The target is the ferrous iron transporter FeoA-like domain-containing protein from Methanosarcinales.

Target sequence: MDIHTTNLAQMAPGAPARIMEIGGGHGIRQKLNLRGISEGSLVRVISNTGPITIEVDRNVVSIGRGMAQKIRVAMV

Starting antibody Fv: VH: QVQLVQSGAEVKKPGSSVKVSCKASGGTSKLSVSSWVRQAPGQGLEYLGYIIPRFGIANYNEKFKGRVTITADKSTSTAYMELSSLRSEDTAVYYCARLLFKPFSPYTSTLVWGQGTMVTVSS VL: DVVMTQSPLSLPVTLGQPASISCRSSQSLLYGGGDTYLNWFQQRPGQSPRRLIYKVSNRDSGVPDRFSGSGSGTDFTLKISRVEAEDVGVYYCMQVLGSRQTFGQGTKLEIK

All structures and outcomes here are computed predictions, untested by experiment.

## Design 1

Is it true that editing H:isoleucine 52 to arginine would leave binding unaffected? (H: and L: mark the antibody's heavy and light chains, each numbered sequentially.)

Prediction: No, modelled binding drops sharply. In CDR-H2, H:Ile52 rests against target Ile3 and Met20. Arginine yields no reliable pose, plausibly because its charge suits this hydrophobic patch poorly.

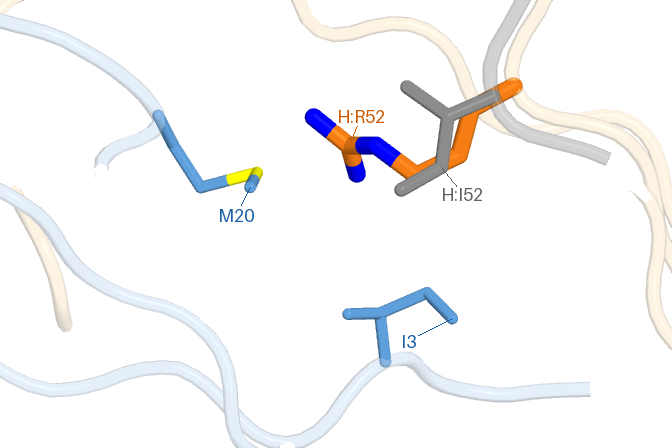
H:isoleucine 52 (gray) to arginine (orange), with target Ile3 and Met20 (blue). In every panel, a dashed line is a polar contact in that particular model; the description keeps to bonds found in a majority of the models.

## Design 2

Does editing H:leucine 99 to glutamate, H:phenylalanine 101 to leucine and L:tyrosine 37 to glutamate weaken the interaction?

Prediction: Yes, the computed interaction weakens. Both glutamates sit near target Asp2, so repulsion may outweigh their new hydrogen bonds. H:Leu101 also loses the ring's contact with target Thr5.

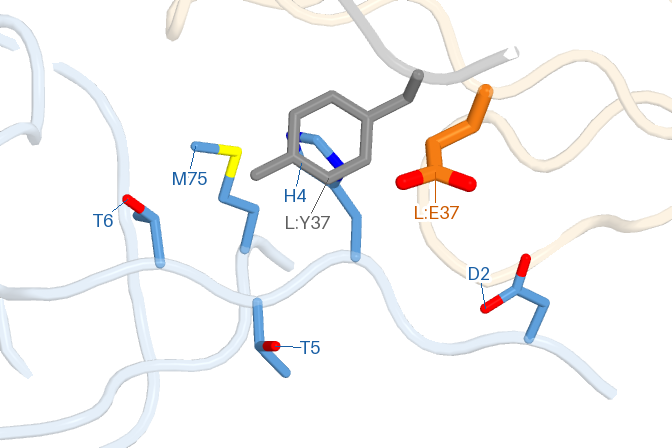
L:tyrosine 37 to glutamate, with target Asp2, His4 and Met75.

## Design 3

Could you tell me whether L:leucine 97 to glutamine makes a weaker binder?

Prediction: Not weaker, just about equivalent in the model. This CDR-L3 residue loses its backbone hydrogen bond to target His4, but L:Tyr31 gains contact there, perhaps compensating. The parent sequence stays.

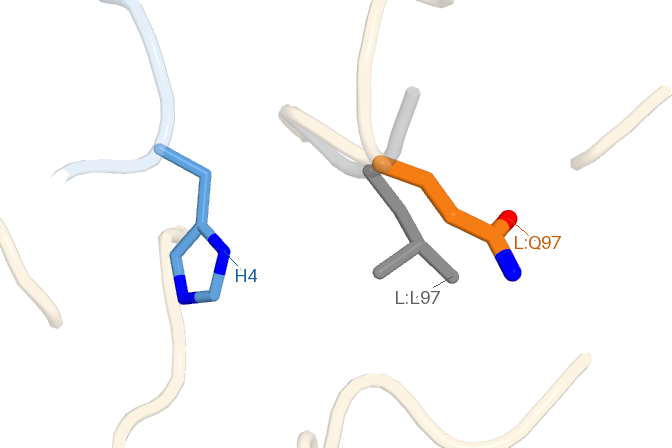
L:leucine 97 to glutamine, with target His4.

## Design 4

Does L:glycine 32 to asparagine reduce affinity for the target?

Prediction: No, it raises predicted affinity and enters the parent sequence. This CDR-L1 asparagine only grazes target Gln10, so the benefit may be indirect. L:Tyr31 and L:Asp35 gain contacts with target His4, and H:Tyr107 with target Arg72, although L:Arg51 loses its salt bridge to target Asp2.

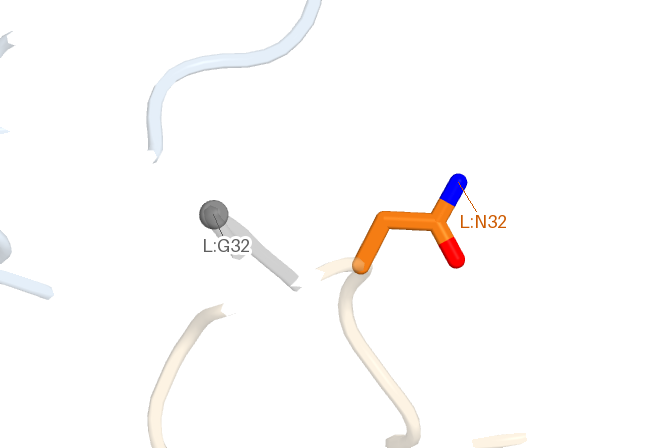
L:glycine 32 to asparagine, with the old binder laid onto the new pose.

## Design 5

Does editing H:phenylalanine 101 to threonine, L:tyrosine 31 to leucine and L:tyrosine 37 to leucine hurt or help binding?

Prediction: It hurts modelled binding badly, leaving no dependable pose. Both tyrosines lie against target His4, and the phenylalanine against target Thr5 and Arg72. Removing three rings together probably sacrifices too much packing.

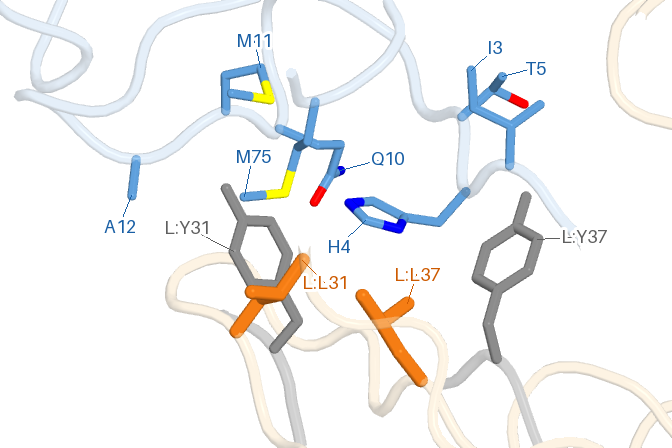
L:tyrosine 31 and L:tyrosine 37 to leucine, with target His4, Thr5 and Met75.

## Design 6

Is it true that H:leucine 31 to glycine with L:asparagine 32 to arginine would leave binding unaffected?

Prediction: No, binding is expected to drop. L:Arg32 reaches target Ala12, but glycine gives up the CDR-H1 contact with target Met20. Lost hydrophobic packing is a possible cause, though neither edit is tested alone.

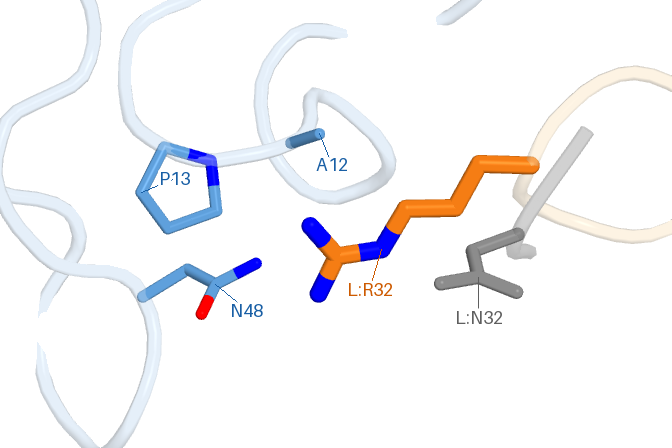
L:asparagine 32 to arginine, with target Ala12, Pro13 and Asn48.

## Design 7

Does H:isoleucine 57 to valine with L:tyrosine 37 to tryptophan weaken the interaction?

Prediction: No, the computed interaction tightens, and both edits are kept. H:Val57 retains contact with target Arg18. L:Trp37 trades hydrogen bonds to target Thr5 for one to His4 and lies against both, while L:Asn32 bonds to the target's Gln10 backbone. The broader ring may fit better, but its contribution is not isolated.

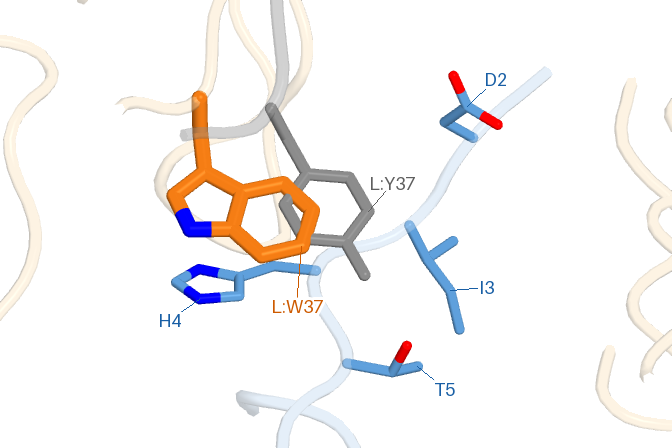
L:tyrosine 37 to tryptophan, with target Asp2 through Thr5.

## Design 8

Could you tell me whether L:tyrosine 31 to leucine makes a weaker binder?

Prediction: Not weaker, just comparable in the model. Leucine keeps contact with target His4 while losing Met75 and the hydrogen bond to the Ala12 backbone, which suggests those two are dispensable. The parent sequence keeps tyrosine.

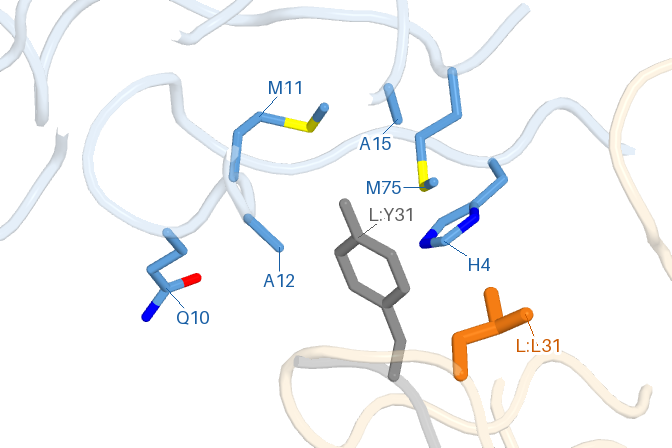
L:tyrosine 31 to leucine, with target His4, Ala12 and Met75.

## Design 9

Does editing H:valine 57 to aspartate, H:leucine 111 to arginine and L:valine 96 to alanine reduce affinity?

Prediction: Yes, it reduces predicted affinity. H:Asp57 gains a salt bridge to target Arg18, but H:Arg111 meets target Asp2 instead of Met1, and L:Ala96 scarcely reaches the target's Asp2 to His4 stretch. The lost packing may outweigh the new charge pair.

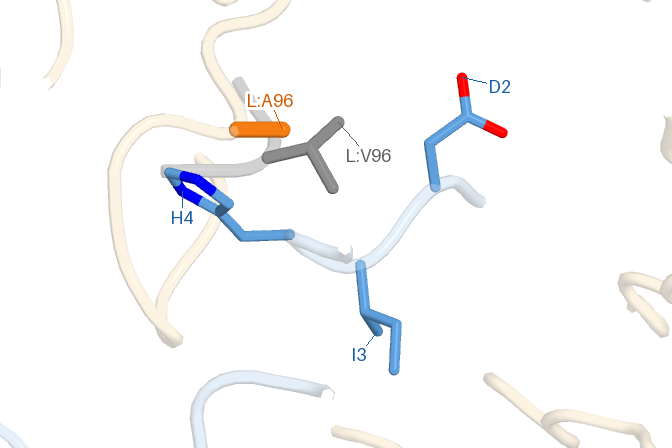
L:valine 96 to alanine, with target Asp2, Ile3 and His4.

## Design 10

Does H:phenylalanine 101 to isoleucine with L:serine 99 to threonine hurt or help binding?

Prediction: Neither, by the model, so the parent sequence stands. Isoleucine loses target Thr5 and only brushes Arg72, while threonine settles against target Val76. The effects may cancel, or both may be small.

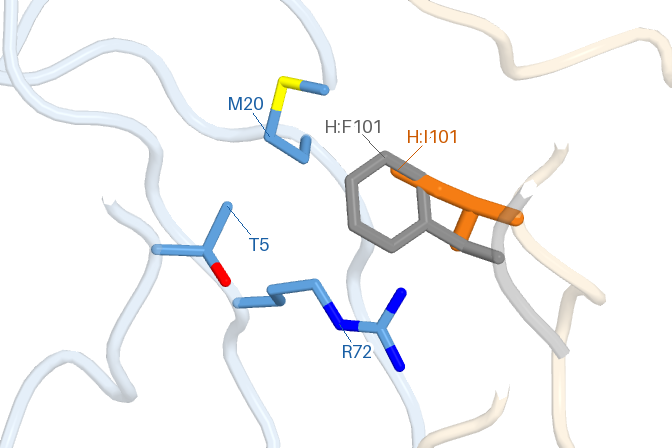
H:phenylalanine 101 to isoleucine, with target Thr5, Met20 and Arg72.

## Design 11

Is it true that L:aspartate 35 to glutamate would leave binding unaffected?

Prediction: Yes, computed binding is essentially unaffected, and the edit is not kept. Aspartate has no stable target contact in the parent sequence, and the longer glutamate merely skims target Thr5 and Thr6.

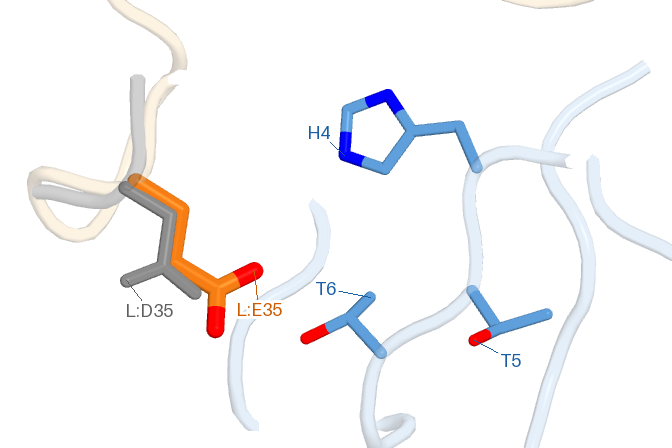
L:aspartate 35 to glutamate, with target His4, Thr5 and Thr6.

## Design 12

Does H:serine 35 to tyrosine with H:phenylalanine 104 to alanine weaken the interaction?

Prediction: Yes, the modelled interaction weakens. Tyrosine keeps contact with target Met1 and adds a hydrogen bond to the Asp2 backbone. Alanine, however, loses the CDR-H3 ring's hold on target Glu21, Ile22 and Gly23, which seems the likelier cause.

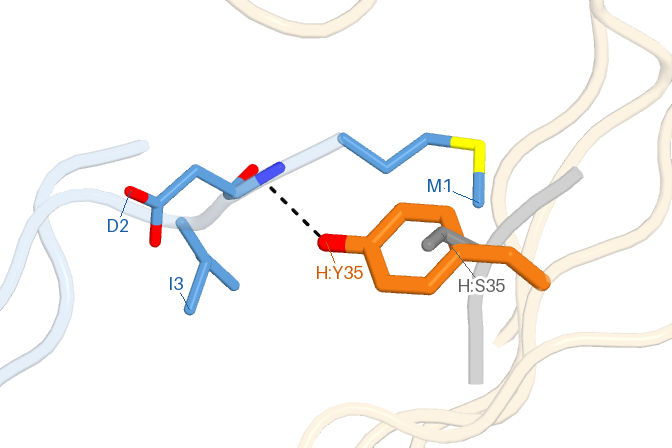
H:serine 35 to tyrosine, with target Met1, Asp2 and Ile3.

## Design 13

Could you tell me whether H:proline 103 to serine, H:leucine 111 to alanine and L:aspartate 35 to glutamate make a weaker binder?

Prediction: Not weaker; predicted to be stronger, in fact, and all three join the parent sequence. None of the new residues makes firm contact, so their own contacts do not explain the gain. H:Phe104 takes over target Thr5 and Arg72 from H:Phe101 and adds target Met20. Since the glutamate alone is neutral, the heavy-chain edits may help by letting CDR-H3 resettle.

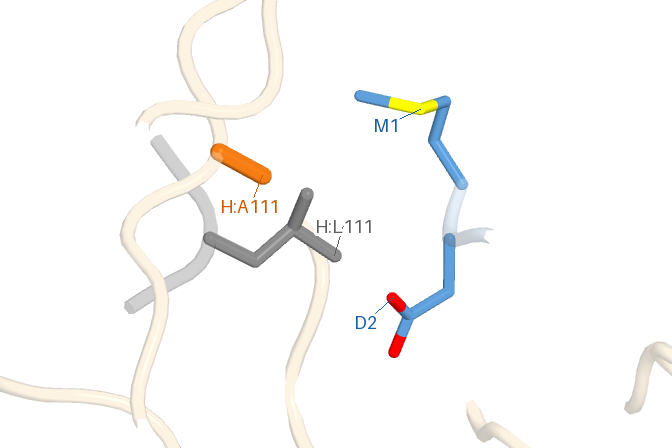
H:leucine 111 to alanine, with target Met1 and Asp2.

## Design 14

Does editing H:valine 33 to asparagine, H:tyrosine 107 to lysine and L:valine 96 to methionine reduce affinity?

Prediction: Yes, expected affinity falls steeply. In the parent sequence, both valines touch target Ile3 and H:Tyr107 hydrogen-bonds to target Asp2. Changes in polarity and shape may spoil that fit, but no trustworthy pose shows how.

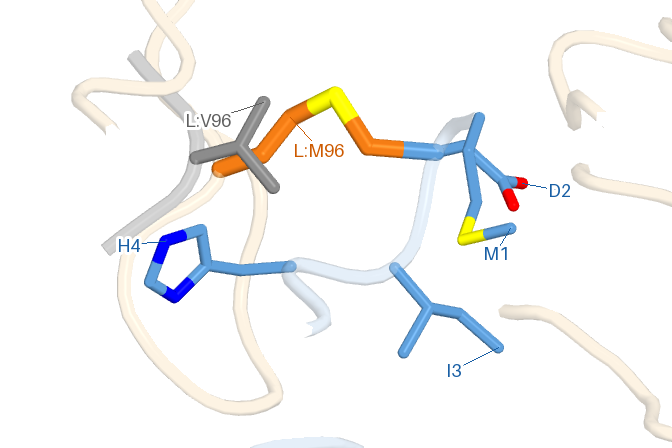
L:valine 96 to methionine, with target Met1 through His4.

## Design 15

Does editing H:serine 35 to aspartate, H:tyrosine 107 to arginine and L:asparagine 39 to tyrosine hurt or help binding?

Prediction: It hurts computed binding greatly, and the pose becomes uncertain. The edits replace two hydrogen-bond partners of target Asp2 and put a charge where serine meets target Met1. Any of them could disrupt the hold on the target's N-terminus.

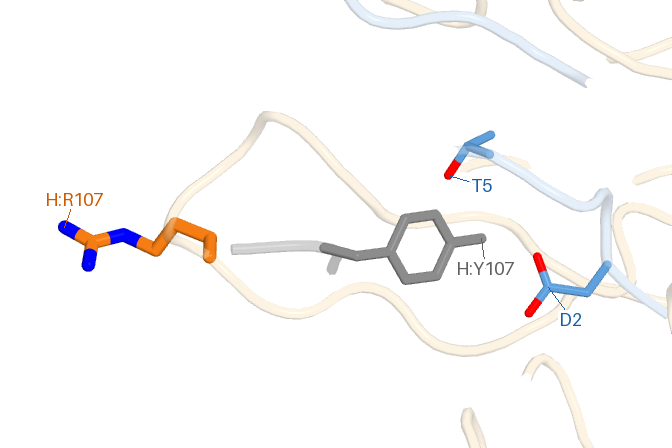
H:tyrosine 107 to arginine, laid onto the earlier design's pose, with target Asp2 and Thr5.

## Design 16

Is it true that H:serine 109 to phenylalanine would leave binding unaffected?

Prediction: No, modelled binding drops. This CDR-H3 serine has no lasting target contact, whereas phenylalanine presses against target Asp2. Covering a carboxylate with a nonpolar ring may cost more than the contact returns.

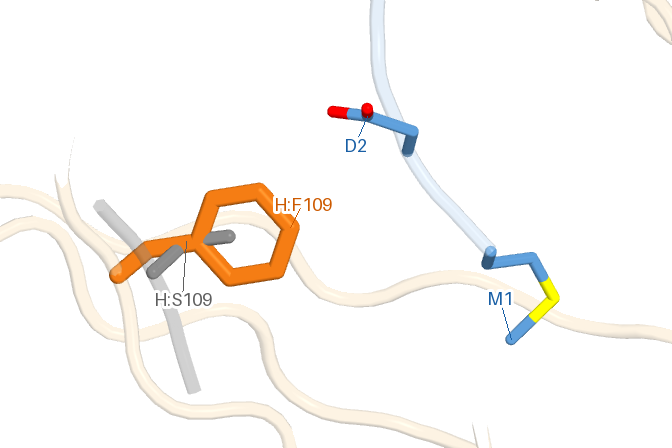
H:serine 109 to phenylalanine, with target Met1 and Asp2.

## What does this target want from a binder?

Design 13, which also carries the edits of designs 4 and 7, is the best overall. It is predicted to bind far better than the start, with a confidently modelled interface.

Final sequence: VH: QVQLVQSGAEVKKPGSSVKVSCKASGGTSKLSVSSWVRQAPGQGLEYLGYIIPRFGVANYNEKFKGRVTITADKSTSTAYMELSSLRSEDTAVYYCARLLFKSFSPYTSTAVWGQGTMVTVSS VL: DVVMTQSPLSLPVTLGQPASISCRSSQSLLYNGGETWLNWFQQRPGQSPRRLIYKVSNRDSGVPDRFSGSGSGTDFTLKISRVEAEDVGVYYCMQVLGSRQTFGQGTKLEIK

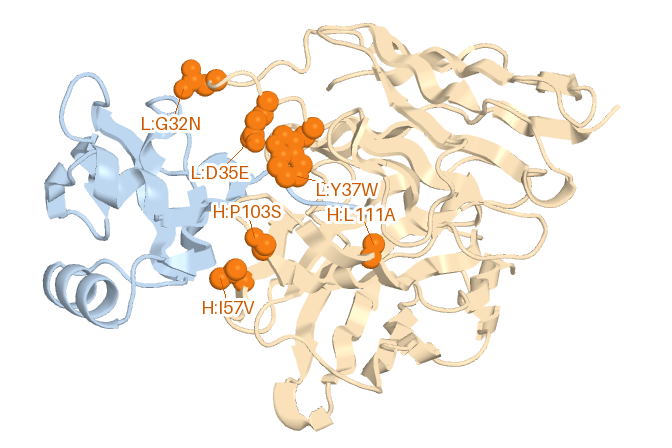
The final complex, with the target pale blue, the binder pale orange and side chains that differ from the start as orange spheres.

The predictions favor enclosing the target's N-terminus. Target Met1 lies against H:Ser35 and the hydrophobic H:Trp113, L:Phe41 and L:Met94. Target Asp2 takes hydrogen bonds from H:Tyr107 and L:Asn39 and a salt bridge from L:Arg51. Along target Ile3 to Thr5, the favored partners are compact hydrophobic residues (H:Val33, L:Val96) and a broad aromatic one (L:Trp37). Nearby, L:Asn32 is preferred to glycine.

They also favor a hydrophobic cluster on target Met20, made of H:Leu31, H:Ile52, H:Phe55, H:Phe101 and H:Phe104, with H:Arg54 pairing with target Glu39.

Single edits argue against arginine in place of H:Ile52 and a nonpolar ring in place of H:Ser109. Combined edits suggest, less firmly, avoiding acidic residues near target Met1 and Asp2, and not trimming H:Leu31, H:Phe104 or L:Val96.